# Designing a minibinder for a cyclase domain

Exposed strands pose a double chemical problem: their backbones need hydrogen-bond partners, while their side chains mix oily patches with charges. Here a 93-residue minibinder meets such a site on an adenylate/guanylate cyclase domain-containing protein from an Actinomycetes bacterium.

Target sequence: MLDTLGDAKWKRLLARHDELLRERIAEHGGEVVKKTGDGFFASFENPKAAIDAAVAIQRALSEEIVAPDVRIGVHTGEAFRTGAEGADYGGQDVHVAARVGAIAGAAEILVSTKTLADVGAAFRLSEPREEALRGIAQPVDVVSVYWD

Starting binder: SEREELYAGVRELLEEEGFAEEDTEEFLEAIEDGELIDITFVDIRYEPGEEEEDLFSENGPGYEMLLLSRMFNAIMSNPELKELFYRVLAEAQ

Computed backbone of the complex, before any changes:
């Protein structure tokens, strides 16, 4: 597949999109835990705020003239949080969150039903489905959150 | 003390699981400063993107989280250490 943008222009475009994502995460009280080459892994202490951020990100990117689609996974669970600065997280639910993101479709916000337990009424949702996630012993129930 | 009992049990378990001594000692230090918390994670991936394992690959940005998770999960798979871990952390809070 040929890239119609030069490397320098592509890097500036990604930097713009990265800034947009960081702004929406911070505006909703989230914290970037890790930046990857192709995305972000963030934490939120409030599950509704996390989903609101995901909706805001999808809407903001949909309004950009040139922007990639993003796949977003959201999961809530108990984790061990370390460190005074730039906290790291450990535990099975960290892996579940990454796996939910991995199976999300383009422009999809895929959310574990555990995340929606107390806040689901605030959102428009797909029918739930059960997913067997790689490396996760128990299946996870997920739904899409509609954002448009 | 329960903390000393936990640390001894964790050292023995993680050595048996093949973790390096220095990684185990860093984990034990993290227990003193760490906490158990209910938290929501958001994983955001540009499309089209790289392989999904980039976060947790060796020398990747999430390798330390992967290592921390493996050690924590080993403890959580041991019923006696799990119970002791929760008691020790509850006292620290």
């Amino acid at each position: 597949m040929l890239d119609t943008l030069g490397d320098a222009k592509w890097k500036r475009l990604l930097a713009r999109h990265d800034e947009l994502l960081r702004e929406r995460i911070a505006e909703h009280g989230g914290e970037v835990v890790k930046k990857t080459g192709d995305g972000f892994f963030a934490s939120f202490e409030n599950p509704k705020a996390a989903i609101d951020a995901a909706v805001a990100i999808q809407r903001a990117l949909s309004e950009e003239i040139v922007a990639p689609d993003v796949r977003i996974g959201v999961h809530t669970g108990e984790a061990f949080r370390t460190g005074a600065e730039g906290a790291d997280y450990g535990g099975q639910d960290v892996h579940v969150a990454a796996r939910v993101g991995a199976i999300a479709g383009a422009a999809e916000i895929l959310v574990s039903t555990k995340t929606l337990a107390d806040v689901g009424a605030a959102f428009r949702l797909s029918e739930p489905r059960e997913e067997a996630l790689r490396g996760i012993a128990q299946p996870v129930d997920v739904v899409s959150v509609y954002w448009d | 003390s329960e903390r000393e009992e936990l640390y001894a049990g964790v050292r023995e378990l993680l050595e048996e699981e093949g973790f390096a001594e220095e990684d185990t000692e860093e984990f034990l230090e993290a227990i003193e400063d760490g906490e158990l918390i209910d938290i929501t994670f958001v994983d955001i991936r540009y499309e089209p993107g790289e392989e999904e394992e980039d976060l947790f690959s060796e020398n990747g940005p999430g390798y330390e989280m992967l290592l921390l998770s493996r050690m924590f999960n080993a403890i959580m798979s041991n019923p006696e250490l799990k119970e002791l871990f929760y008691r020790v952390l509850a006292e620290a809070q």

All structures and outcomes here are computed predictions, not measurements. Binder residues 35–45 form a strand that pairs with the target's backbone, followed by loops and helices covering nearby surfaces. Each variant adds mutations to the current lead, initially the starting binder.

## The pairing strand and its loop

Q: What do the strand mutations D38R, D43S and I44V do?

A: Computed binding goes up, and all three carry forward. Binder Asp38 sits near the like-charged target Glu78, whereas arginine forms a salt bridge with target Asp118. Binder Ser43 and Val44 keep their backbone pairing. Better charge matching is a plausible cause, though no mutation is isolated.

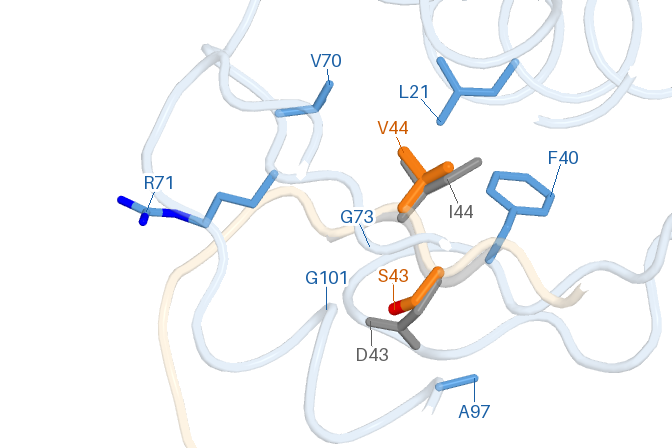
I44V and D43S near target Leu21, Val70 and Gly73, with old side chains gray, new ones orange and target residues blue. In every panel, a dashed line is a polar contact in that particular model; some don't hold up in repeat predictions, and the text doesn't count them.

Q: How do I39D, L68Y and N73S fare?

A: They are predicted to diminish binding. On the strand, aspartate hydrogen-bonds to target Ser43 but loses isoleucine's contact with target Tyr89. Helical position 68 keeps target Phe80 but leaves target Asp88, Tyr89 and Gly90, while 73 stays peripheral. Lost packing may outweigh the new bond.

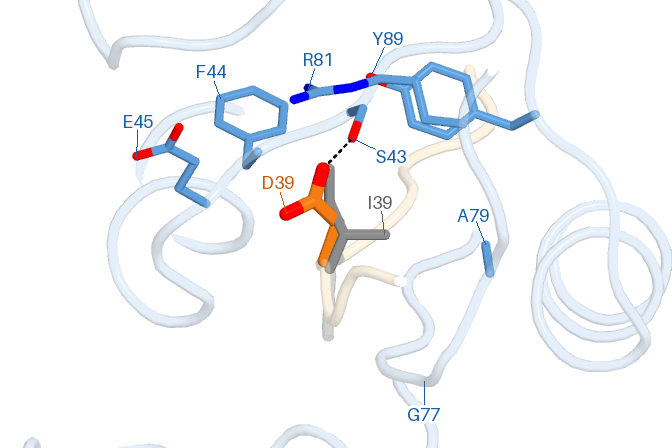
I39D beside target Ser43, Phe44 and Tyr89.

Q: What follows from Y46L, P61V, L66M and L68F?

A: Computed binding goes down sharply. The binder's loop residue Tyr46 nestles against target His17, Leu21 and Val70 and hydrogen-bonds to target Asp18. Leucine, shorter and without a hydroxyl, loses these contacts, a likely cost. Binder Val61 also gives up proline's hold on target Lys34 and Thr36.

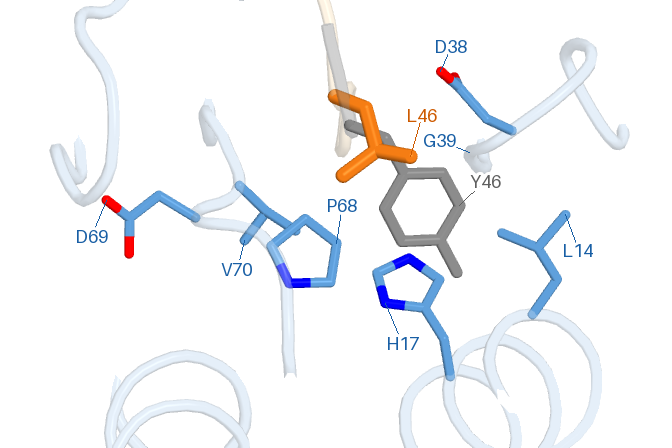
Y46L among target His17, Asp38 and Pro68.

Q: And I39T, F41Y and Y46D?

A: This variant is predicted to diminish binding greatly. Binder Asp46 hydrogen-bonds to target His17 but loses most of the ring's packing and puts a negative charge beside target Asp38. On the strand, position 39 loses target Tyr89, and 41 loses target Ser43 and Ala79.

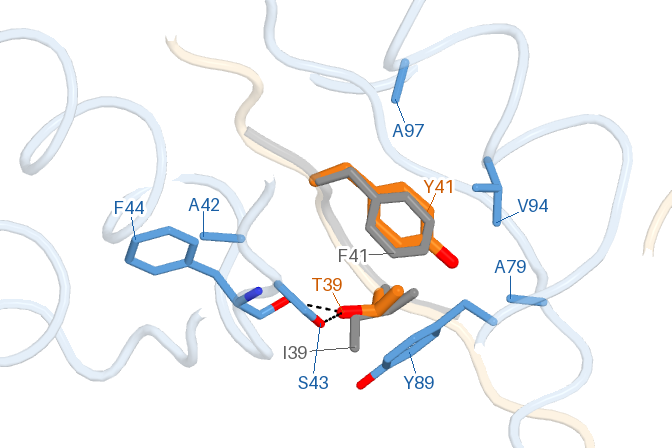
F41Y and I39T with target Ser43, Ala79 and Tyr89.

Q: What happens with D33H, E35H, P48T and E52D, around the strand's ends?

A: Computed binding drops. Binder His35 keeps its backbone pairing with target Arg81 but lacks glutamate's salt bridge. Position 52 switches salt bridges from target Arg99 to Arg71 and approaches target Asp38. Poorer charge matching may be responsible.

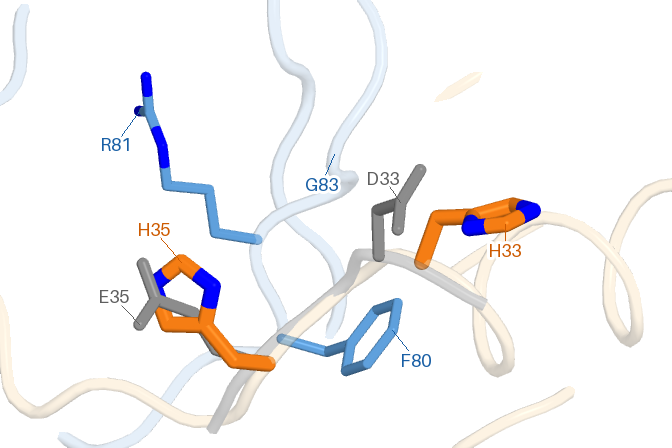
E35H and D33H near target Arg81 and Gly83.

Q: Where do V44F, P48G and L89M lead?

A: Predicted binding is about unchanged, so the current lead stays. Phenylalanine reaches beyond valine's contacts to target Ile25, Phe40 and Ile57, suggesting a roomy hydrophobic pocket. Position 48 loses target Arg71 and 89 loosens from target Phe80, so gains and losses may cancel.

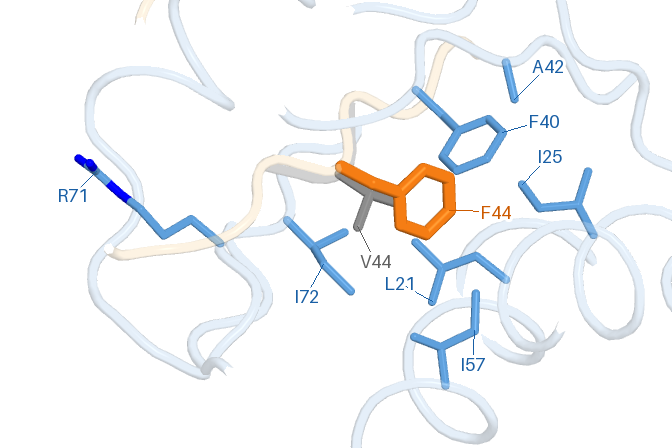
V44F among target Leu21, Ile25, Phe40 and Ile57.

## The strand and neighbouring helices

Q: What is the effect of I39R, G62L and Y86R?

A: Computed binding holds roughly level, and none is kept. Binder Arg39 trades isoleucine's packing for a salt bridge to target Glu45, but lies near the positive target Arg81. Helical position 86 exchanges a hydrogen bond with target Glu78 for a salt bridge.

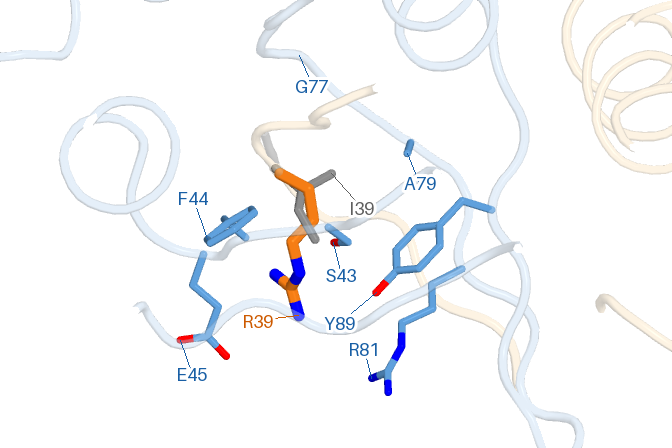
I39R with target Glu45, Arg81 and Tyr89.

Q: How about V44L, Y46H, L55F and M65Q?

A: Computed binding falls steeply. Binder His46 bonds to target His17 but misses tyrosine's partners, target Asp18 and Leu21. In the helices, position 55 loses target Thr36 and Phe41, and polar glutamine at 65 loses target Val33 and Phe41. Several nonpolar surfaces seem less well covered.

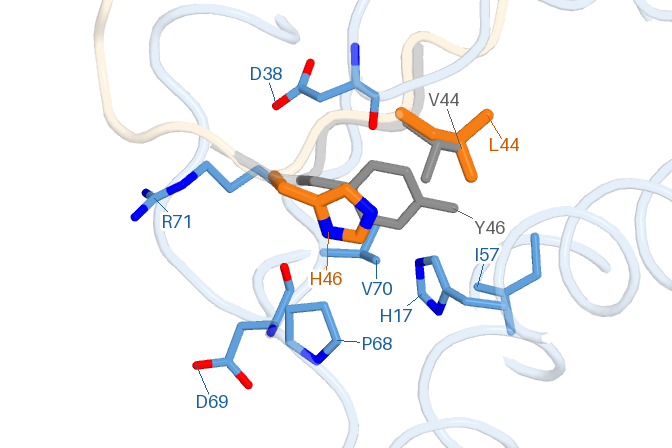
Y46H and V44L near target His17, Ile57 and Val70.

Q: What comes of D33E, F41L, E47A and E52D?

A: Together they are predicted to diminish binding. Binder Leu41 still meets target Val94 and Ala97 but lacks the ring's reach to target Ala79 and Tyr89. Position 52 loses its salt bridge to target Arg99. New contacts from binder Ala47 apparently fail to compensate.

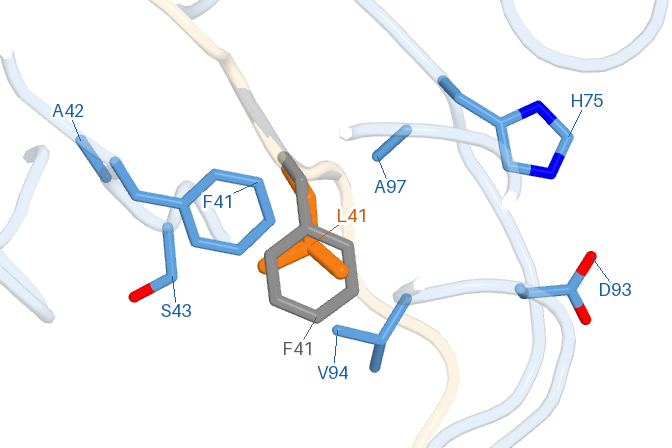
F41L facing target Phe41, Val94 and Ala97.

Q: What do E47G, F72Y, N73D and Y86R do?

A: They are predicted to boost binding, and all four join the current lead. Binder Tyr72 keeps phenylalanine's contacts with target Phe80 and Gly91 and adds a hydrogen bond to target Glu78, which also forms a salt bridge with binder Arg86. Positions 47 and 73 stay marginal. Satisfying that carboxylate from two helices may help, though Y86R also appears in a neutral variant.

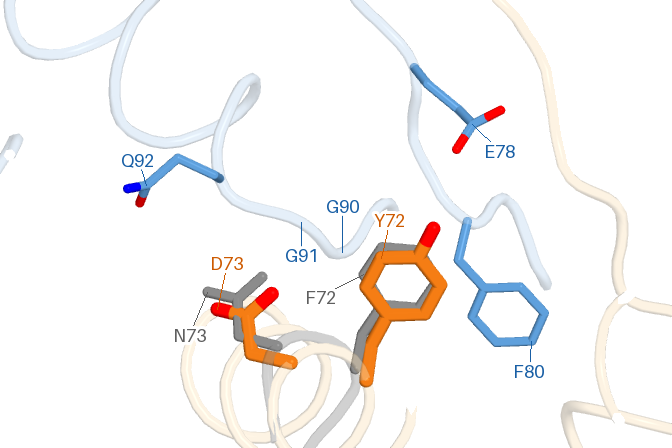
F72Y and N73D beside target Glu78, Phe80 and Gln92.

Q: How does the current lead respond to I39H, V44I and E64Q?

A: Computed binding goes down. Binder His39 gains a hydrogen bond to target Ser43, and binder Ile44 adds packing with target Ile25 and Phe40; position 64 stays peripheral. These contacts do not explain the decline, although binder Glu53 loses its salt bridge to target Arg134.

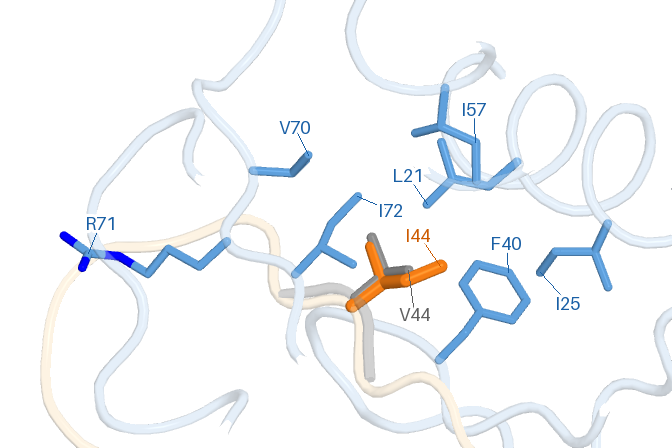
V44I among target Leu21, Ile25 and Phe40.

Q: And I31F, E35D, E51A and F56V?

A: A large fall in binding is predicted. Valine at helical position 56 loses phenylalanine's contact with target His95, while binder Asp35 keeps its salt bridge to target Arg81 but no longer lies along it. Shorter reach may matter, despite binder Phe31 now resting against target Phe80.

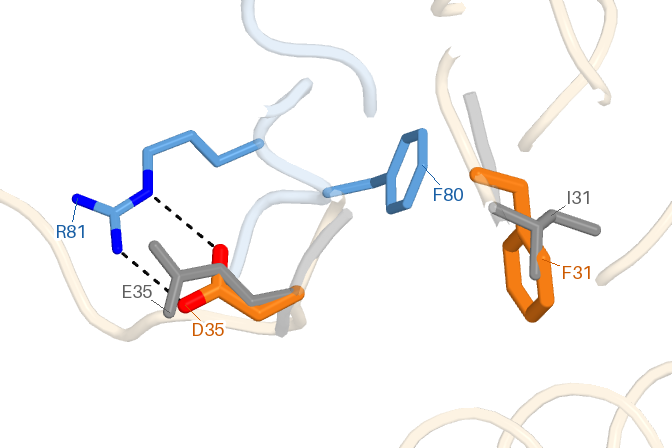
E35D and I31F with target Phe80 and Arg81.

Q: What happens with F41W, L55Y, L68F and D73E?

A: Computed binding goes far down. Binder Trp41 retains most of phenylalanine's contacts, but position 55 loses target Thr36 and Phe41, and 68 leaves the patch around target Tyr89 for target Thr82. Bulky rings may fit poorly where the leucines sit.

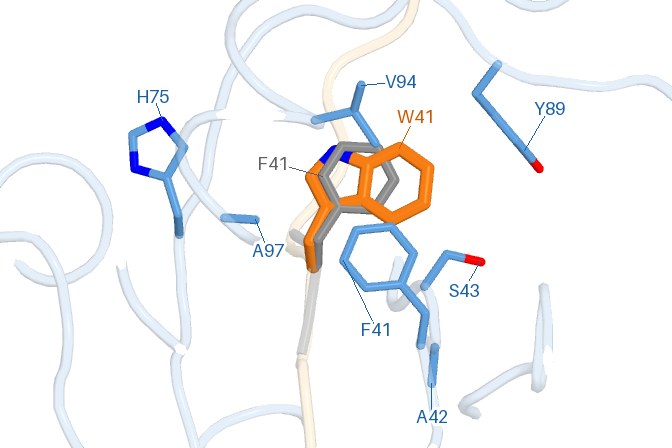
F41W near target Phe41, Tyr89 and Val94.

## Side chains along the strand

Q: How do I37S, I39V and V42I fare?

A: They are predicted to diminish binding. The smaller side chains at 37 and 39 lose target Arg81 and Phe44, respectively, while binder Ile42 finds no new partners. Backbone pairing survives, suggesting that side-chain coverage matters too.

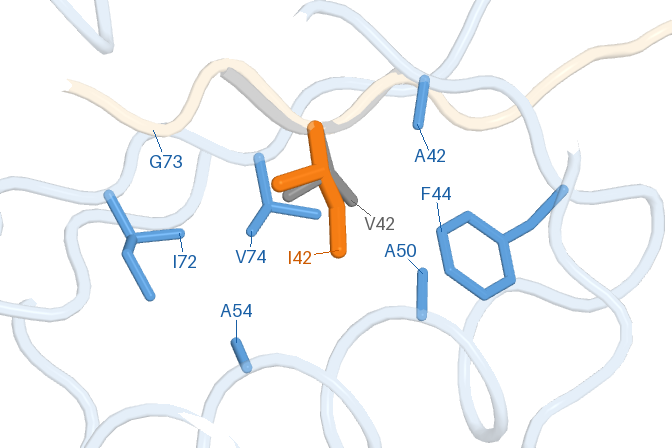
V42I among target Phe44, Ala50 and Val74.

Q: What follows from I39Y, T40W, Y46V and E50Y?

A: Computed binding drops sharply. Both new strand aromatics gain contacts, but binder Val46 loses target His17, Asp18 and Leu21, and position 50 loses its salt bridge to target Arg99. The loop's losses probably dominate.

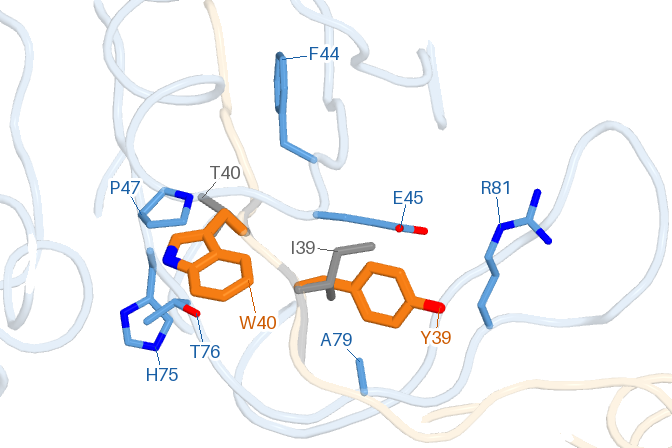
T40W and I39Y near target Phe44, Glu45 and Pro47.

Q: What about L36I, I39H and E52I?

A: Predicted binding stays about the same, as does the current lead. Position 36 shifts from target Phe80 to Glu78, and binder His39 again bonds to target Ser43. Binder Ile52 loses a salt bridge but adds contact with target Ala98 and Ala102, possibly an even trade.

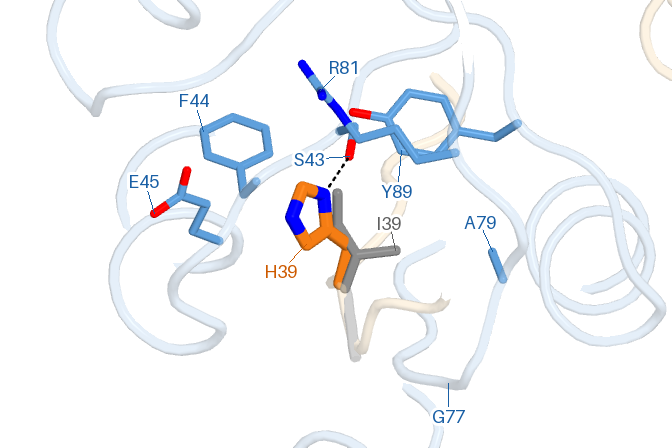
I39H beside target Ser43, Glu45 and Tyr89.

## The whole interface

The best design carries D38R, D43S, I44V, E47G, F72Y, N73D and Y86R, and its computed binding is far above the start's.

Final binder: SEREELYAGVRELLEEEGFAEEDTEEFLEAIEDGELIRITFVSVRYGPGEEEEDLFSENGPGYEMLLLSRMYDAIMSNPELKELFRRVLAEAQ

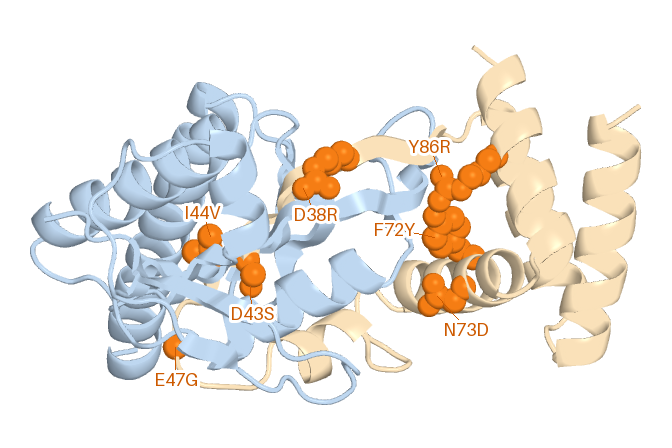
The final complex, with the target pale blue, the binder pale orange and side chains that differ from the start as orange spheres.

Because mutations come in groups, preferences at single positions are inferences. The predictions favor a backbone-paired binder strand with phenylalanine at 41, followed by tyrosine at 46 for both packing and hydrogen bonding. They favor nonpolar cover from binder Ile37, Leu55, Phe56, Met65 and Leu68. Binder positions 39 and 44 appear more flexible, though the best design keeps isoleucine and valine.

Around this core, the predictions favor complementary polar groups: binder Glu35 for target Arg81, binder Arg38 for target Asp118, and binder Tyr72 and Arg86 for target Glu78. They disfavor replacing binder Phe41 or Tyr46, putting aromatic rings at 55 or 68, and adding acidic side chains beside the target's carboxylates.